Designing a minibinder against an Rrf2 family regulator

A tyrosine, offering both an aromatic face and a hydroxyl, sat on a helix in the chosen site of this Rrf2 family transcriptional regulator from Bacillota. Around it lay isoleucines, a second tyrosine and several charged side chains. All structures and outcomes here were computed rather than measured, so each statement about binding is a prediction from a modeled interface.

Target sequence: MKISAKGRYAIVAMIEMAIHYKDQQTLSLVTLSERLDISKIYLEQVFTLLKKQALVNAIKGSHGGYYLSKKPKEITLLEIMKATEAGLFEGTNETTSIKAPETEVVLIRQVYQPLDEAIEQYLSGKTLEDLQNEVESLRSKNTNMYYI

Starting binder, 87 residues: SEEEENLAKAKKVIAKLEELMAGVGENPEGLLEDLEELAKEFDREEKDALFHFFEDYADENYEVLEGELGINTEEVAAGLKKYIKNN

In silico complex, binder last:
């Protein structure tokens, strides 16, 4: 499985948002762009999707930016992925439903559905706080010389 | 507003990229050179965005670009990123 570029950048941006959550800090896209080396124009596209799914809120104006809509422990990786991966849970195209319909049923029941369920279970069991804590743990072990 | 500006620039970059990619089948080997030429039409922020929008396009069109046209999309993306950083 390959996570799209949009999904990868969304997860990275959301982790950065979580790190600043306790400061109740609104982060501008300029600040996020500089910290993460991701285009501000592109981040706007990503944050539009995240806002549509109520994961972030915007504050307009010259001092505007984004902040998390709820606590990092309340945001699942599944929610982030659903917001940015348009095809993540799209149905798989039919392969042989006309010529070998019994084979197609086996593909659906024994391959596609169990994989989708496993993916959903894993993603719903991971929170933004889990990811944030691991990043902060690694940063603590790699003292000061290895900032990203 | 800054949001409206960013969205307008995004629409411009995406539209130009899609226009370029609609003709990619005519000269697939020239894609990186065509993207570099497109980048010259853009300001710094738009250039940086072009890279990310190309990554998105490549994700969405992988079967056509790699499967049908034989384009190594990761290699093109890496070359474009390097070009934009240097120009």

The binder faced the target mainly with helices 1 and 3. Each variant was made from the running best, initially this starting design, and compared with it.

The variant with Phe51→Asn and Phe53→Val, both in helix 3, was predicted to perform far worse than the running best. Phe53 had rested against the target's Ile41, Tyr42 and Gln45, whereas valine only grazed Tyr42. Asn51 lost a faint contact with target Tyr9. Reduced hydrophobic cover was a plausible cause, though neither edit was tested alone.

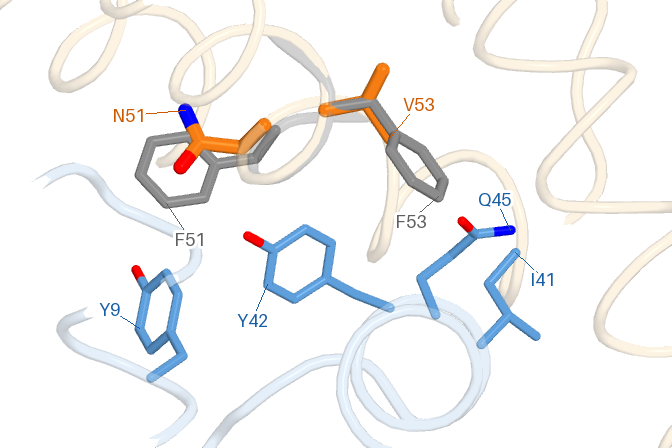
Phe53→Val and Phe51→Asn, with old side chains in gray, new ones in orange, and target Tyr9, Ile41, Tyr42 and Gln45 in blue. Here and below, any dashes link polar atoms that lie close in one sampled model; the text counts only contacts that most of the models share.

With Ala49→Ser and Asp59→Asn in helix 3, the binder was expected to bind about as strongly. Serine still lay against target Ile41. Asparagine, like aspartate, touched target Ser4 and hydrogen-bonded to the backbone of Ala5, a job that needs no charge.

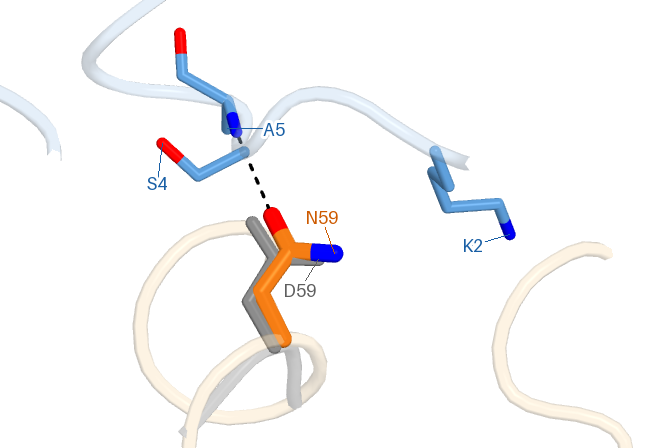
Asp59→Asn beside target Lys2, Ser4 and Ala5.

The Glu46→Ala variant was modeled as binding about as well as the running best. Either side chain at this helix 3 position merely brushed target Ile41, so there was little to lose. A salt bridge from binder Lys85 to target Asp37 vanished here, as in the previous variant, at no evident cost.

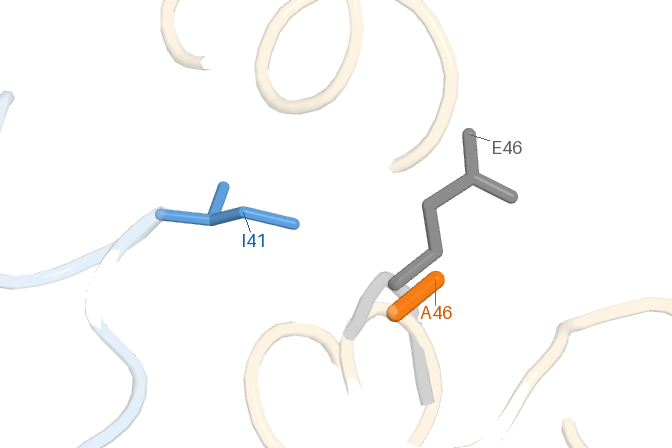
Glu46→Ala near target Ile41.

Glu3→Phe, in helix 1, probably left the binder holding on about as tightly. Glutamate had formed a salt bridge with target Lys51 but also pressed against the like-charged Glu44. Phenylalanine kept the Glu44 contact while removing both the attraction and the repulsion, which may have canceled out.

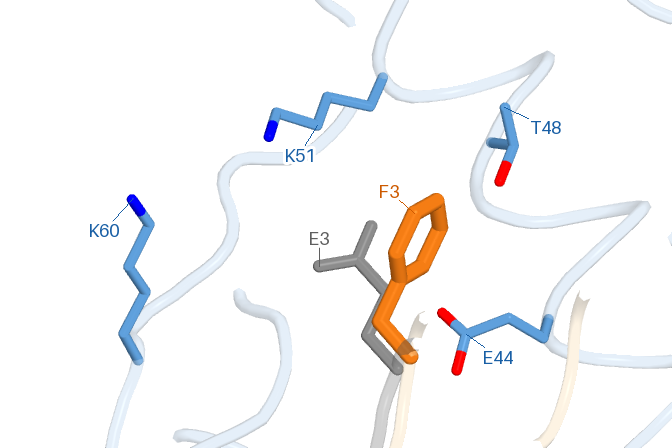
Glu3→Phe with target Glu44, Thr48, Lys51 and Lys60.

Against the target, the variant with Asn6→Met in helix 1 and Glu55→Asp in helix 3 was predicted to perform worse. Methionine reached the target's Leu29 and Lys40 but gave up asparagine's hydrogen bond to Glu44. Asp55 kept glutamate's contacts with target Ala5, Arg8 and Tyr9, while binder His52 lost a backbone hydrogen bond to Ser39. The missing hydrogen bonds may have outweighed the added packing.

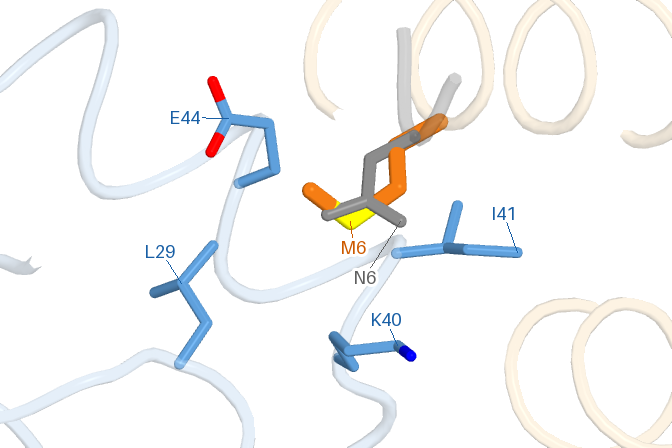
Asn6→Met among target Leu29, Lys40, Ile41 and Glu44.

Edited by Asp56→Phe in helix 3, the binder was expected to bind far less strongly. Aspartate had made a salt bridge with target Lys6 and both touched and hydrogen-bonded to Tyr42. Phenylalanine only leaned on Lys6, and its ring could replace neither polar interaction.

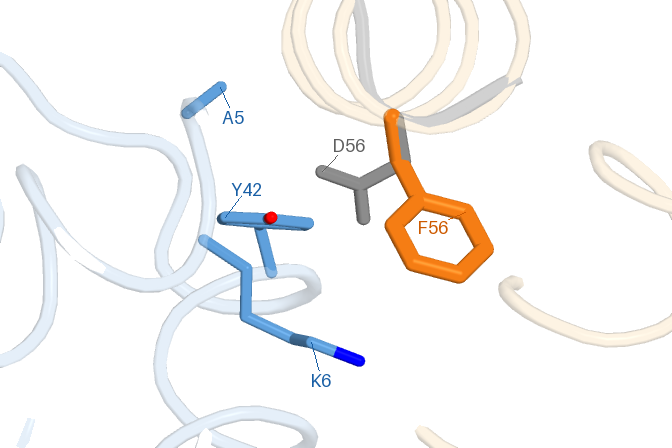
Asp56→Phe facing target Ala5, Lys6 and Tyr42.

The variant with Ile14→Ala in helix 1 and Asp56→Arg was modeled as binding far less tightly. Ile14 had only skimmed target Gln45, and alanine made no lasting contact. Arginine lost the links to target Lys6 and Tyr42 and just grazed Gln45. A positive charge replacing a lysine's partner was the likelier culprit, although the edits came together.

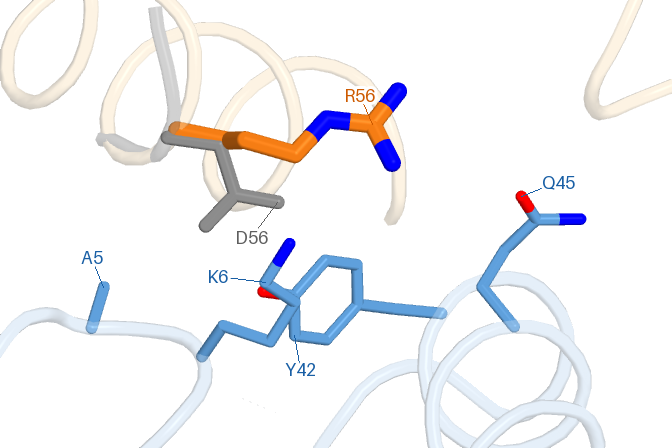
Asp56→Arg with target Ala5, Lys6, Tyr42 and Gln45.

Glu55→Gln, together with Glu74→Ala in helix 4, probably left the binder binding more tightly. Glutamine gave up the salt bridge to target Arg8, kept the Ala5 contact and the hydrogen bond to Tyr9, and now also lay against that tyrosine. Ala74 lost a salt bridge to target Lys2. Exposed ion pairs often contribute little because water competes for them, but the contacts did not fully explain the gain or assign it to either edit. Both were carried forward in the new running best.

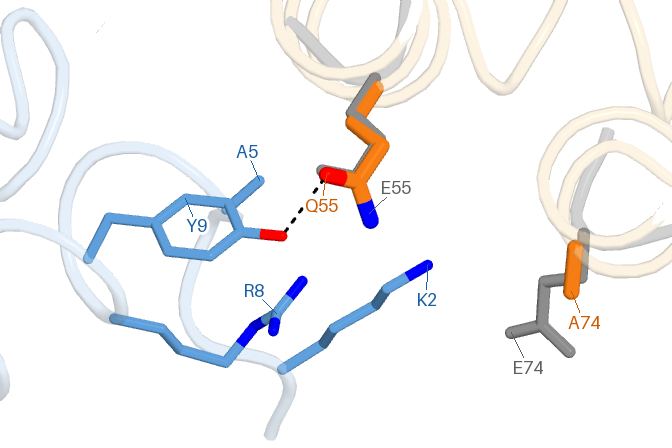
Glu55→Gln and Glu74→Ala with target Lys2, Ala5, Arg8 and Tyr9.

The Glu45→Arg variant was predicted to perform far worse than this running best. The helix 3 glutamate had paired with target Lys40, while arginine made only glancing contact with Ser39 and Ile41. Binder Glu3 and Leu7 also lost their packing against target Glu44. Reversing the charge presumably turned attraction into repulsion and unsettled helix 1 too.

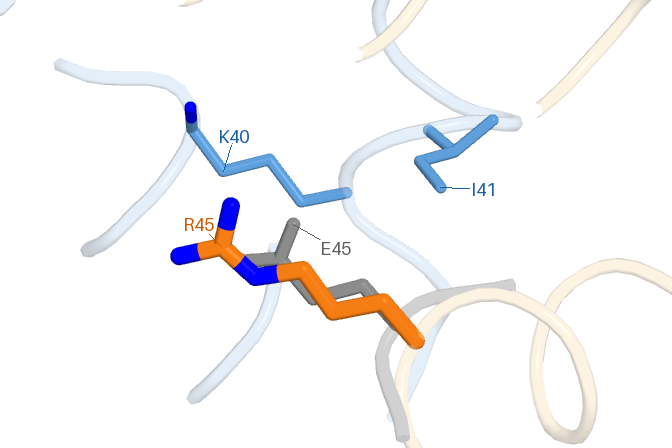
Glu45→Arg near target Lys40 and Ile41.

With Glu3→Trp, the binder was expected to bind less strongly. Like phenylalanine earlier, tryptophan touched target Glu44 and gave up the Lys51 salt bridge, and in both cases binder Leu7 lost contact with Glu44. The larger ring may have fitted less well, but the contacts did not distinguish the two outcomes.

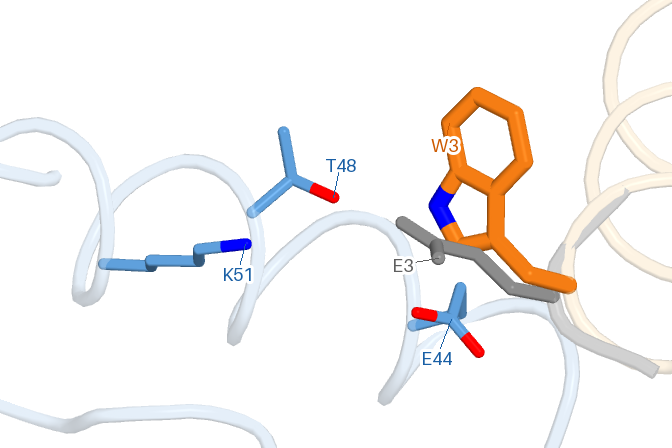
Glu3→Trp with target Glu44, Thr48 and Lys51.

The Asp56→Leu variant was modeled as binding far less tightly, and no reliable bound arrangement emerged, so its contacts could not be read. Leucine is close to aspartate in size and branching but cannot pair with target Lys6 or hydrogen-bond to Tyr42. Together with the phenylalanine and arginine results, this suggested that the position needed its carboxylate.

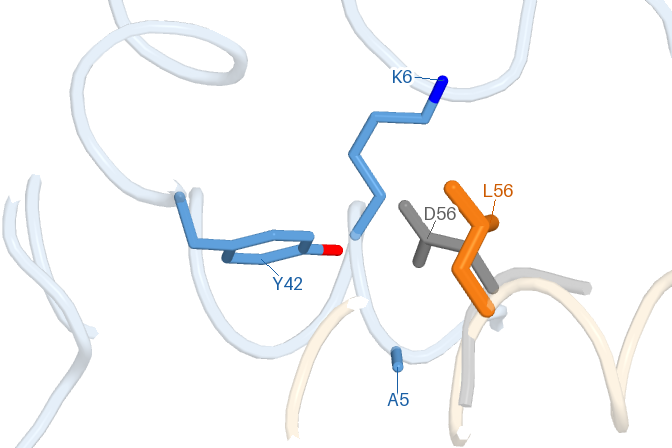
Asp56→Leu near target Ala5, Lys6 and Tyr42.

Glu2→Gln in helix 1, with Phe53→Leu, probably left the binder binding less tightly. The salt bridge from Glu2 to target Lys40 dwindled to a faint touch. Leu53 still met target Tyr42 but no longer Ile41 or Gln45. Either loss could have mattered, and a new hydrogen bond from binder Gln55 to target Arg8 did not compensate.

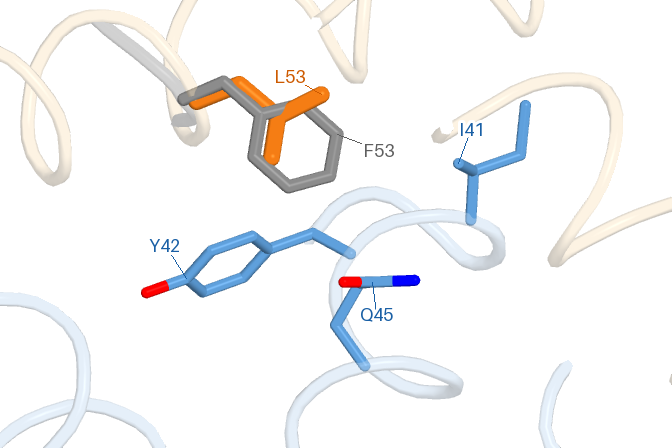
Phe53→Leu against target Ile41, Tyr42 and Gln45.

Against the target, the Asp59→Arg variant was predicted to perform worse. In the running best, Asp59 had a salt bridge to target Lys2 as well as its Ser4 contact and Ala5 backbone hydrogen bond. Arginine only lay against Lys2. Since neutral asparagine had been tolerated earlier, the trouble was probably length or positive charge, more than loss of the acid.

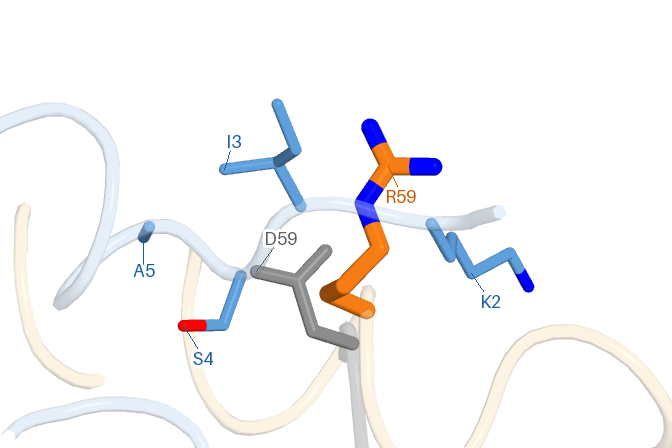
Asp59→Arg beside target Lys2, Ile3, Ser4 and Ala5.

Edited by Phe53→Ile and Gln55→Tyr, the binder was expected to bind about as strongly. Isoleucine kept only a marginal contact with target Tyr42. Tyr55 covered target Ala5 and Tyr9 and hydrogen-bonded to Arg8 instead of Tyr9, while the backbone of binder Ala49 gained a hydrogen bond to target Ser39. These changes may have offset the lost phenylalanine packing. Neither edit was kept.

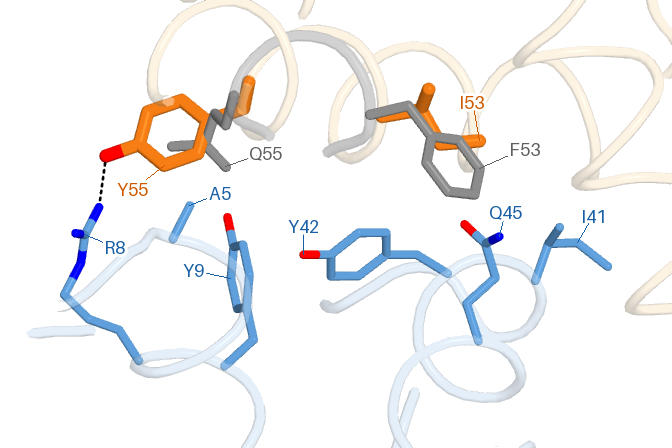
Gln55→Tyr and Phe53→Ile with target Ala5, Arg8, Tyr9, Ile41, Tyr42 and Gln45.

The variant with Leu7→Lys and Ala10→Leu, both in helix 1, was modeled as binding far less tightly. Leu7 had rested on target Glu44, yet lysine made no stable contact despite its complementary charge. Leu10 met target Ile41 where alanine had met Gln45, and binder Phe53 lost touch with Ile41. Extra bulk may have crowded a close-fitting spot, though the two effects were not separated.

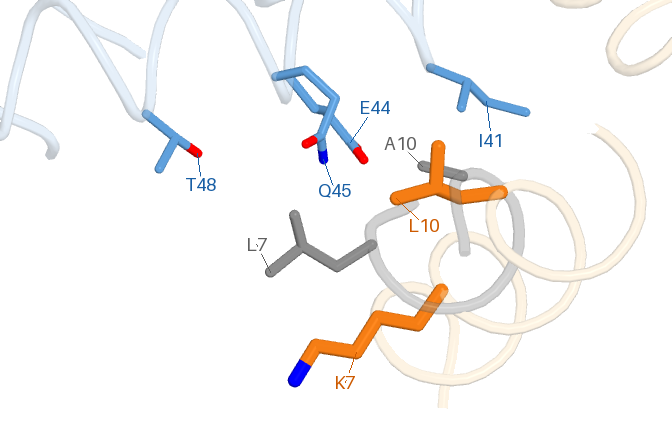
Ala10→Leu and Leu7→Lys near target Ile41, Glu44, Gln45 and Thr48.

His52→Phe, in helix 3, probably left the binder binding more tightly. Both rings nestled among the target's Tyr9, Ile38, Ser39 and Tyr42. With the partners unchanged, the likely explanation was that a slightly larger, nonpolar ring suited this largely hydrophobic pocket and cost less to remove from water. The edit was kept.

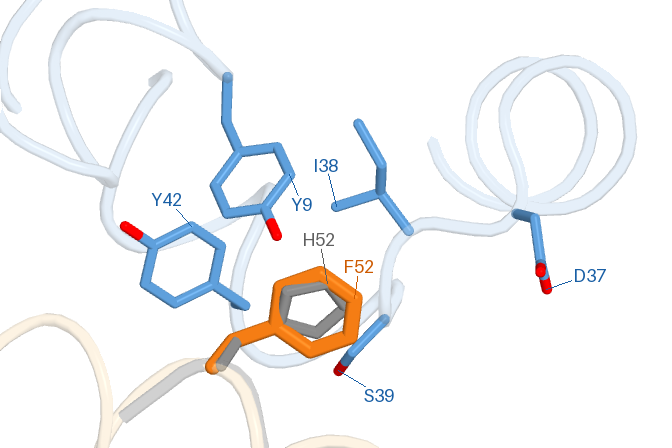
His52→Phe among target Tyr9, Asp37, Ile38, Ser39 and Tyr42.

The best design overall thus carried His52→Phe, Glu55→Gln and Glu74→Ala. It was predicted to bind far better than the start, with a confidently modeled interface.

Final binder: SEEEENLAKAKKVIAKLEELMAGVGENPEGLLEDLEELAKEFDREEKDALFFFFQDYADENYEVLEGELGINTAEVAAGLKKYIKNN

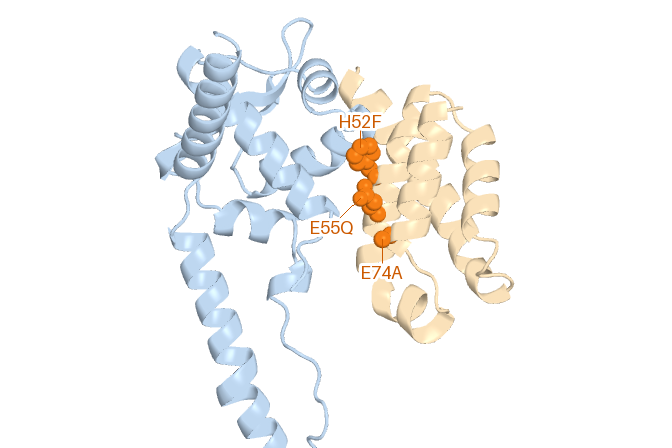
The final complex, with the target in pale blue, the binder in pale orange and the side chains that differ from the start as orange spheres.

The predictions favored a binder whose helix 3 surrounded target Tyr42, with a nonpolar aromatic ring at position 52 and an aspartate at 56 that also paired with target Lys6. Phenylalanine was the safest choice at 53, where smaller residues broke even only alongside Tyr55. They also favored an acid at 45 for target Lys40, a short hydrogen-bond acceptor at 59 for the Ala5 backbone and, less certainly, glutamine at 55 against Tyr9. In helix 1, paired edits tentatively supported keeping Glu2, Asn6, Leu7 and a small residue at 10. The choices to avoid were arginine at 45, 56 or 59, near the target's lysines, hydrophobic replacements at 56, and tryptophan at 3.